Side-chain swaps in a nanobody against a Rieske domain-containing protein

The target was a Rieske domain-containing protein from Gammaproteobacteria.

Target sequence: MAEFVKVCALSDLVADAGVAALINNQQVALFYIAKQVYAVGNLDPIRESNVMSRGMTGDAQGQLYVASPLHKERYSLISGECLDKPGYHLPVYASKIEAEQVWVAV

Starting nanobody, numbered sequentially along the chain: QLQLVESGGGLVQAGGSLRLSCTASGSVYNMGWFRQGPGKEREFVAYILFGNDNTYYADSVKGRFTISRDNAKNTLYLQMNSLKSEDTAVYYCAAPGPSNPYRLVWGKGTRVTVSS

A model of the two together, with the target as the first chain:
Amino acid sequence: MAEFVKVCALSDLVADAGVAALINNQQVALFYIAKQVYAVGNLDPIRESNVMSRGMTGDAQGQLYVASPLHKERYSLISGECLDKPGYHLPVYASKIEAEQVWVAV
Amino acid sequence: QLQLVESGGGLVQAGGSLRLSCTASGSVYNMGWFRQGPGKEREFVAYILFGNDNTYYADSVKGRFTISRDNAKNTLYLQMNSLKSEDTAVYYCAAPGPSNPYRLVWGKGTRVTVSS
């Protein structure tokens, strides 16, 4: 079972934007949306580049997503599934906010 | 090698209930349910993150379906209530692979048919 690791202060995140972090040797993109933190892999698996923290977020019919800045493929921030290209996926990690700190389990 | 095995599918009348199970052969840190209806693309149904047990649902099933897990049995469940004909599909469980979390491992699926 992965353990939660303290990553940063909540104030280090910007609402509706991504921040990249290195956690247990994994690049993770963190998104702070509607007072919740979402953590996904930072590697865009289609383009093989660590760019997902720079992606734009949005909502498609109740699925919160991040779009890769390279070619706009959208990945669910919940399931990690690519909405535009079946078979591609980001890992999704558990996160929490406690005492104004962001914790992620990788 | 991680294997996922679904069970519990079948024929049920509209308005009825059904419970699906998915047993994982190894350690997983999150799991979800997807489905593919006749002539449709596979779609997300529900997901659970094992680290905090947060659950997420597609709008089409919210309030009717409940995802849960039994950690001791390494088993994921989907309780489906108030079933509609639109819920007819093959249901798959999926989890990120242990060696490559960017690749999902899929079960073979279990068929659910909702009759009117």
């Amino acid at each position: 079972m992965a353990e939660f690791v303290k990553v940063c202060a909540l104030s280090d995140l910007v609402a509706d934007a991504g921040v990249a972090a290195l956690i247990n040797n994994q690049q993770v993109a963190l998104f702070y949306i509607a007072k919740q933190v979402y953590a996904v892999g930072n590697l865009d698996p289609i383009r093989e580049s660590n760019v997902m923290s720079r992606g734009m977020t949005g909502d498609a019919q109740g699925q919160l997503y991040v779009a890769s800045p390279l070619h706009k493929e959208r990945y669910s921030l919940i399931s990690g599934e690519c909405l535009d290209k079946p078979g591609y996926h980001l890992p999704v990690y558990a996160s929490k906010i406690e005492a104004e700190q962001v914790w992620v389990a990788v | 090698q991680l294997q996922l095995v679904e069970s519990g599918g079948g024929l049920v009348q509209a308005g009825g209930s059904l419970r699906l199970s998915c047993t994982a052969s190894g350690s997983v840190y999150n799991m979800g349910w997807f489905r593919q209806g006749p002539g449709k693309e596979r779609e997300f149904v529900a997901y659970i993150l094992f680290g905090n047990d947060n659950t997420y649902y597609a709008d089409s099933v919210k309030g009717r379906f409940t995802i849960s897990r039994d950690n001791a049995k390494n088993t994921l469940y989907l309780q489906m209530n108030s079933l509609k004909s639109e819920d007819t599909a093959v249901y798959y469980c999926a989890a990120p692979g242990p060696s490559n979390p960017y690749r999902l491992v899929w079960g073979k699926g279990t068929r659910v048919t909702v009759s009117s």

All structures and binding effects described here were predicted by computation, and none was measured.

The first mutant, Y29Q+G51A, was expected to help binding and became the current lead. In the binder's CDR1, Tyr29 had grazed target Pro91 and Val92, whereas Gln29 grazed target Ala2. In CDR2, Ala51 kept glycine's light contact with target Phe4 and Ala94 and extended it to Ala2 and Ala105, while binder Asn52 gained packing against Phe4. The added methyl group may suit this nonpolar patch, but neither swap was tested alone.

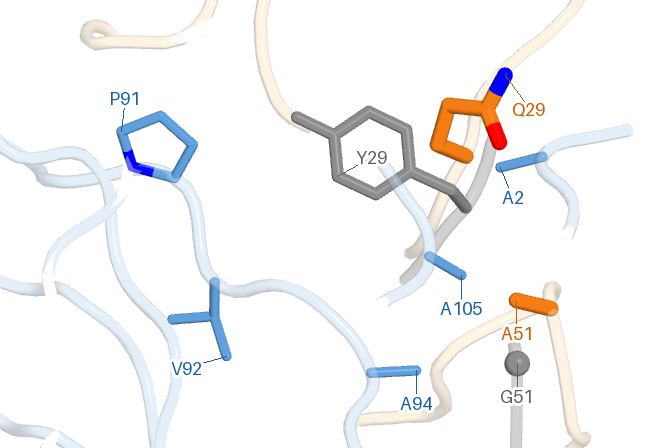
Y29Q+G51A near target Ala2, Pro91, Val92, Ala94 and Ala105, with old side chains in gray, new ones in orange and target residues in blue. Dashes in these pictures mark polar contacts in a single prediction; the text counts only contacts that most of the models share.

Q29F was expected to make little difference, so Gln29 stayed. The phenyl ring packed against target Tyr93 in place of the faint contact with Ala2, but this aromatic pairing brought no evident advantage.

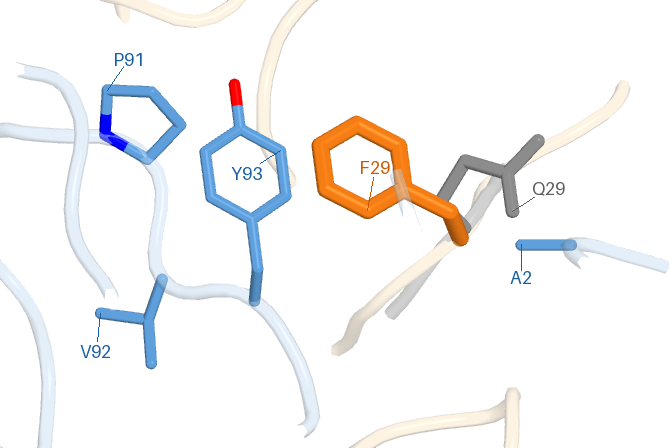
Q29F with target Ala2, Pro91, Val92 and Tyr93.

The CDR2 swap N52W was expected to hurt and was dropped. Tryptophan packed against target Phe4, as asparagine had, and also reached Lys96. The wider contact did not pay off, suggesting that a small polar residue fits here better than a bulky ring.

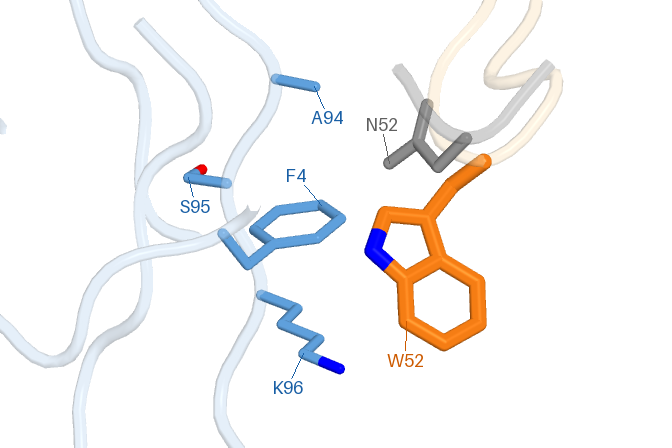
N52W beside target Phe4, Ala94, Ser95 and Lys96.

With Q29D, predicted binding stayed level and the current lead was kept. Aspartate brushed target Met1 as well as Ala2, while binder Tyr102 lost its packing against target Gly41. Position 29 thus appeared to tolerate a negative charge as readily as a ring.

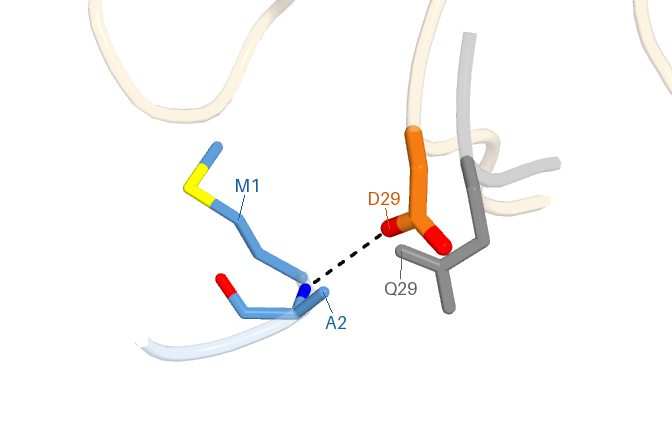
Q29D with target Met1 and Ala2.

F50H, in CDR2, was expected to hurt binding and was not retained. Both rings made only glancing contact with target Met1, so the contacts did not explain why the more polar histidine fared worse.

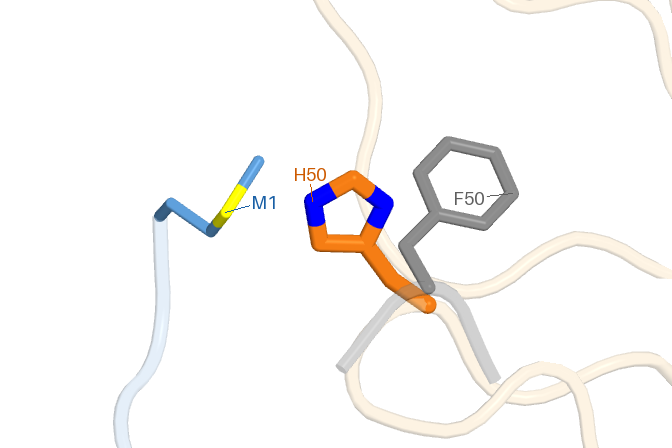
F50H near target Met1.

In CDR3, R103L was expected neither to help nor to hurt. Arginine's hydrogen bond to the backbone of target Gly87 gave way to a light touch between leucine and target His89. The current lead kept Arg103.

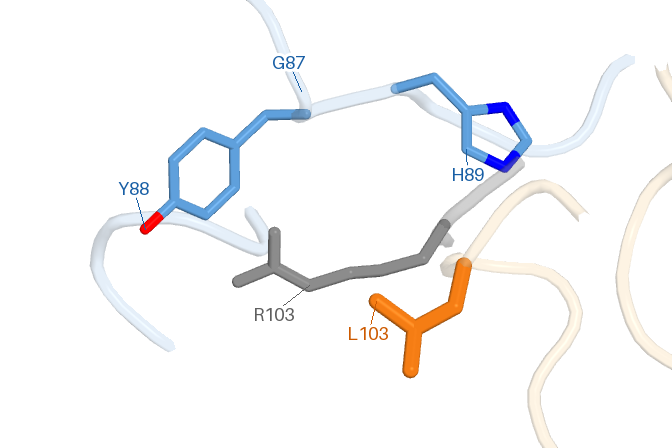
R103L with target Gly87, Tyr88 and His89.

R103H likewise left predicted binding about the same and was not adopted. Histidine had no stable contact with the target, which suggested that the bond to Gly87 contributed little.

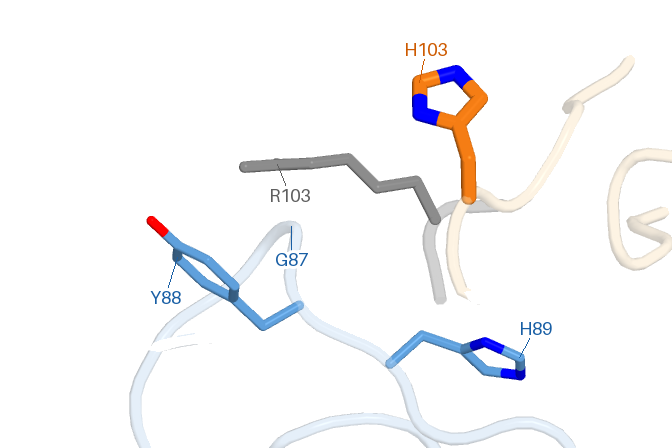
R103H with target Gly87, Tyr88 and His89.

The CDR3 swap L104M was expected to help, and this mutant became the current lead. Leucine and methionine both packed against His89 in a target loop. The flexible, unbranched methionine may fit the imidazole ring more closely, although the unchanged partner left the reason uncertain.

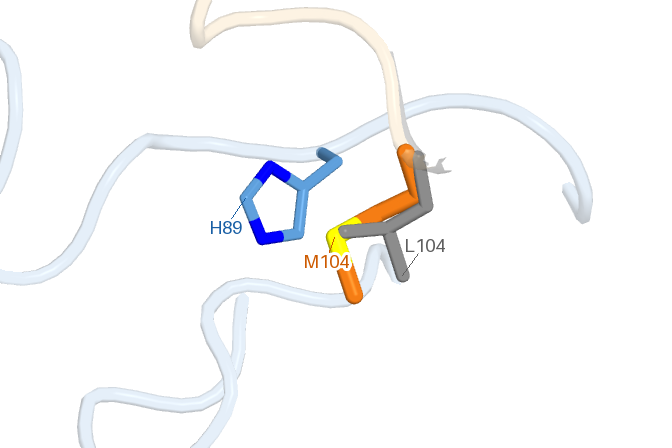
L104M beside target His89.

P96T, near the start of CDR3, was also expected to help and was carried forward. Proline had packed against target His89, which threonine only skimmed. Elsewhere, binder Tyr47 gained packing against target Ile78, while binder Phe34 and Phe44 lost theirs against target Ser79. Removing the rigid proline may have let the nanobody settle differently on these loops.

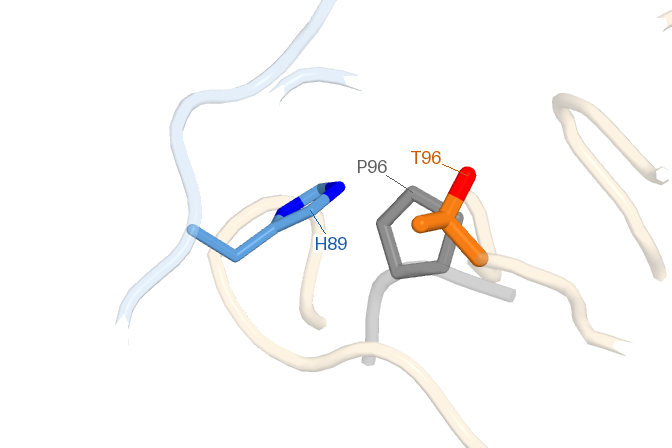
P96T beside target His89.

The mutant M31A+G97S+Y102S was expected to help, and all three swaps entered the current lead. Binder positions 31 and 97 had no persistent target contact before or after. Tyr102 in CDR3 had hydrogen-bonded to the backbone of target Leu43 and packed against Leu43, Pro45, Leu90 and Pro91, whereas Ser102 bonded through its own backbone to target His89. Binder Pro101 lost its backbone hydrogen bond to that histidine, and binder Gln29 and Asn52 gained bonds to the backbones of target Val92 and Ser95, respectively. These polar contacts may have outweighed the lost packing, but no single swap could be credited.

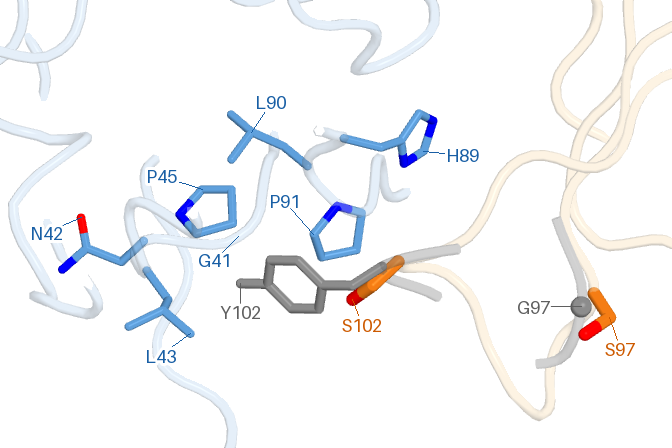
G97S+Y102S with target residues including Leu43, Pro45, His89, Leu90 and Pro91.

N100S+S102Y+M104L, which restored two starting residues, was expected to hurt and was set aside. Binder position 100 still made no lasting target contact. Tyr102 packed against target Pro91, and the backbone bond to target His89 moved back to binder Pro101. Leu104 kept methionine's packing against His89 but not against target Ser79, and binder Gln29 lost its bond to target Val92. Either loss could have contributed.

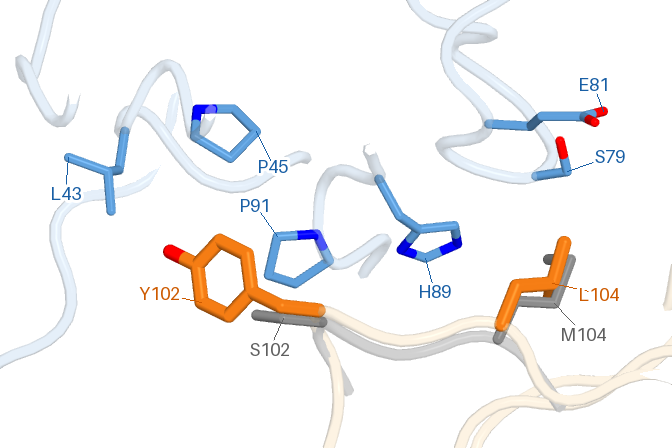
S102Y+M104L with target Leu43, Pro45, Ser79, Glu81, His89 and Pro91.

Y47W+L49V, at the start of CDR2, was expected to hurt severely and was discarded. In the current lead, Tyr47 lay against target Ile78 and Ser79, and Leu49 against target Ala94. The mutant could not be placed reliably on the target, so its contacts were unknown. Crowding by tryptophan or the shorter reach of valine might have spoiled the fit.

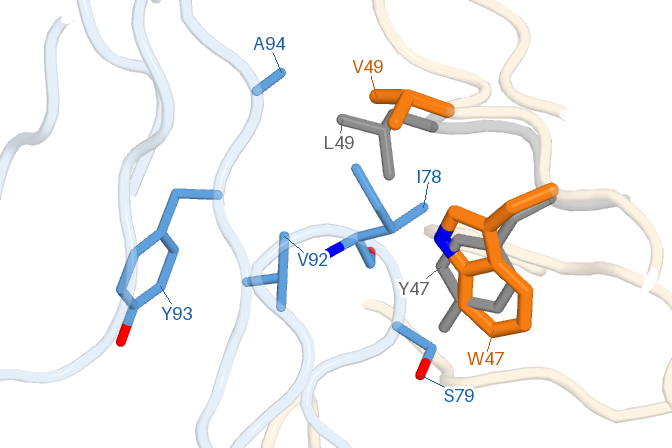
Y47W+L49V with target Ile78, Ser79, Val92, Tyr93 and Ala94.

No appreciable change in binding was expected from S102W, and serine was kept. Tryptophan packed against target Pro91 but lacked the backbone hydrogen bond to His89, so one interaction may have offset the other.

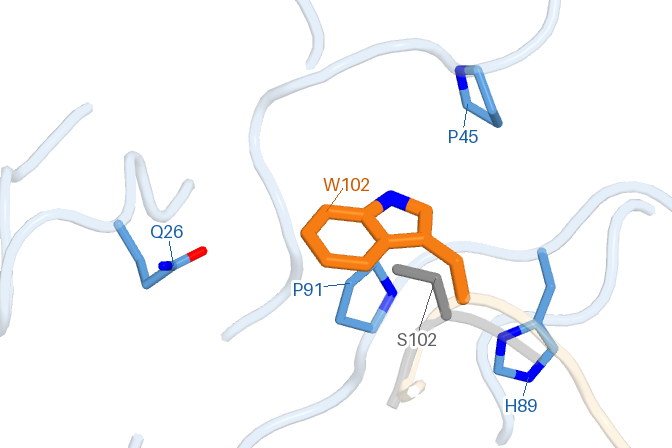
S102W with target Gln26, Pro45, His89 and Pro91.

T96V was expected to hurt, leaving Thr96 in place. Valine lost threonine's slight contact with target His89, and binder Gln29 no longer bonded to the backbone of target Val92. Because valine resembles threonine in shape and proline had also fared worse, the hydroxyl group probably mattered, perhaps by supporting the conformation of CDR3.

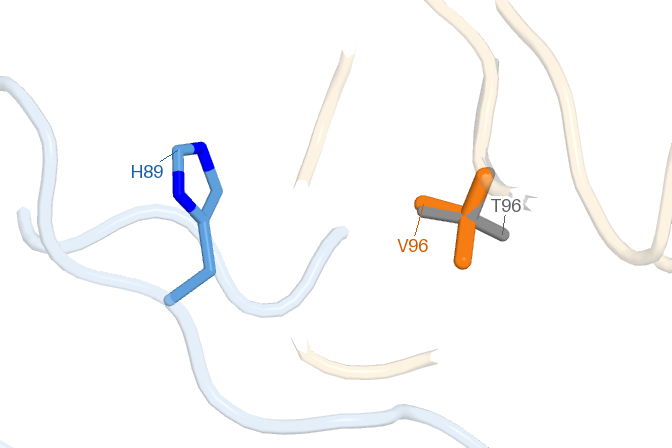
T96V near target His89.

The effect of S102G was expected to be neutral, and the current lead stood. Glycine only brushed target His89 and Pro91, without serine's backbone hydrogen bond. Since glycine, serine and tryptophan fared alike, neither that bond nor side-chain size seemed decisive here.

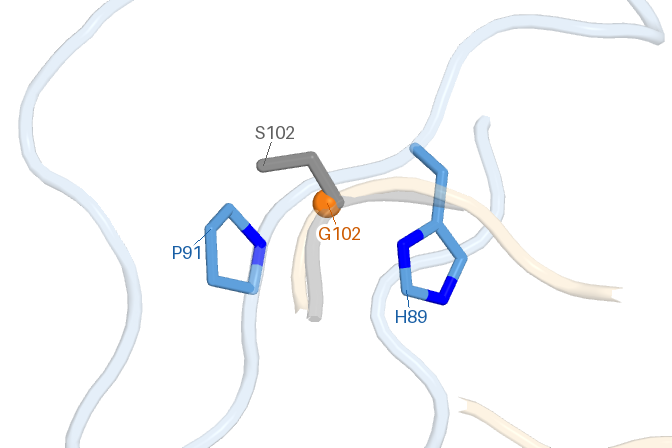
S102G with target His89 and Pro91.

L49N was expected to hurt binding greatly and was rejected. Leucine had packed against target Ala94, whereas the asparagine mutant yielded no dependable model of the complex. The two residues are similar in size, so the likely cause was placing a polar amide at a hydrophobic contact.

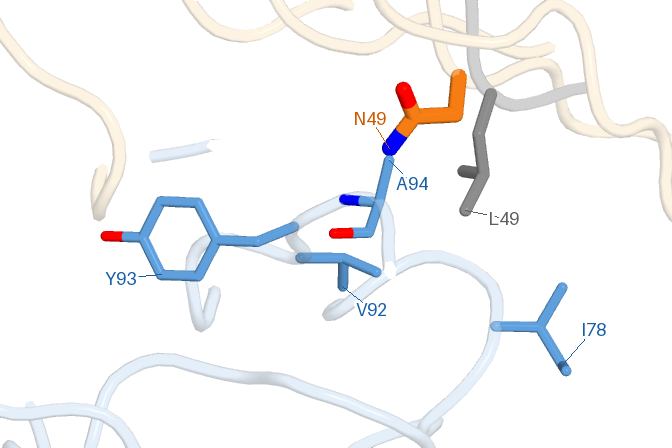
L49N with target Ile78, Val92, Tyr93 and Ala94.

For R103N, predicted binding was essentially unchanged, and the swap was not kept. By this stage binder Arg103 only grazed target His89, and asparagine did the same, consistent with a peripheral position.

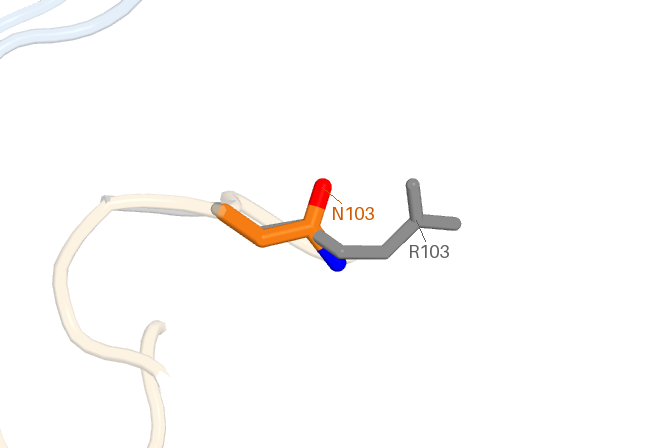
R103N, with no target residue close enough to be drawn.

The mutant L49P+N52L+Y56M, in and beside CDR2, was expected to hurt badly and did not replace the current lead. Binder Leu49 had packed against target Ala94, and binder Tyr56 against target Ile78. Binder Asn52 had rested on target Phe4 while bonding to the backbone of Ser95. No trustworthy binding arrangement emerged for the mutant. Losing Leu49 was a plausible cause given L49N, but the other swaps may have shared in the damage.

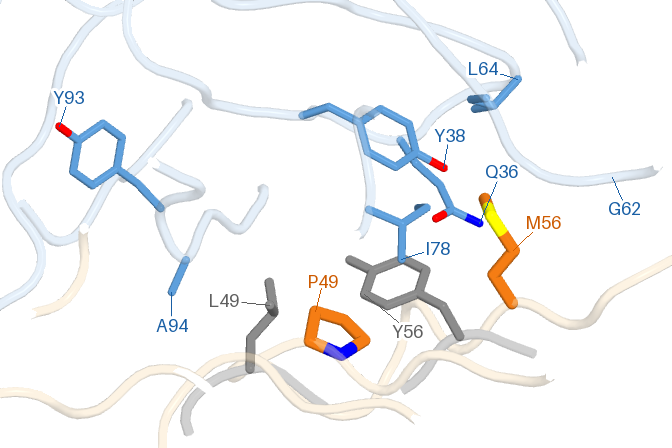
L49P+Y56M with target residues including Tyr38, Leu64, Ile78, Tyr93 and Ala94.

The best design overall carried Y29Q+M31A+G51A+P96T+G97S+Y102S+L104M. It was predicted to bind far better than the starting nanobody, and its interface was modelled with confidence.

Final sequence: QLQLVESGGGLVQAGGSLRLSCTASGSVQNAGWFRQGPGKEREFVAYILFANDNTYYADSVKGRFTISRDNAKNTLYLQMNSLKSEDTAVYYCAATSPSNPSRMVWGKGTRVTVSS

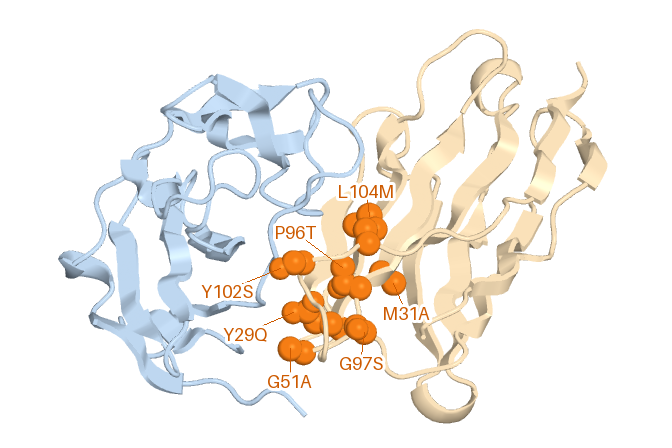
The whole final complex, with the target in pale blue, the binder in pale orange and side chains that differ from the start as orange spheres.

Taken together, the predictions favored hydrophobic packing combined with hydrogen bonds to the target's backbone. Binder Leu49 supplied a nonpolar side chain against target Ala94, and the binder's aromatic Phe44, Tyr47 and Tyr56 gathered around target Ile78. Small residues, binder Ala51 and Asn52, covered target Phe4. The amides of binder Gln29 and Asn30 bonded to the backbone of target Val92, and that of Asn52 to target Ser95, while binder Arg42 formed a salt bridge with target Glu81. In CDR3, Pro101 rested on target Pro91, the Ser102 backbone bonded to target His89, and Met104 packed against target Ser79 and His89. Binder Asn30, Arg42, Phe44 and Pro101 were never swapped, so their roles rested on modelled contacts alone.

Among the binder's single swaps, the predictions favored leucine over asparagine at 49, phenylalanine over histidine at 50, asparagine over tryptophan at 52, threonine over proline or valine at 96, and methionine over leucine at 104. Positions 29, 102 and 103 accepted varied side chains. The predictions argued most strongly against disturbing the packing around Leu49, since every mutant that replaced it, alone or with nearby residues, was expected to bind far worse.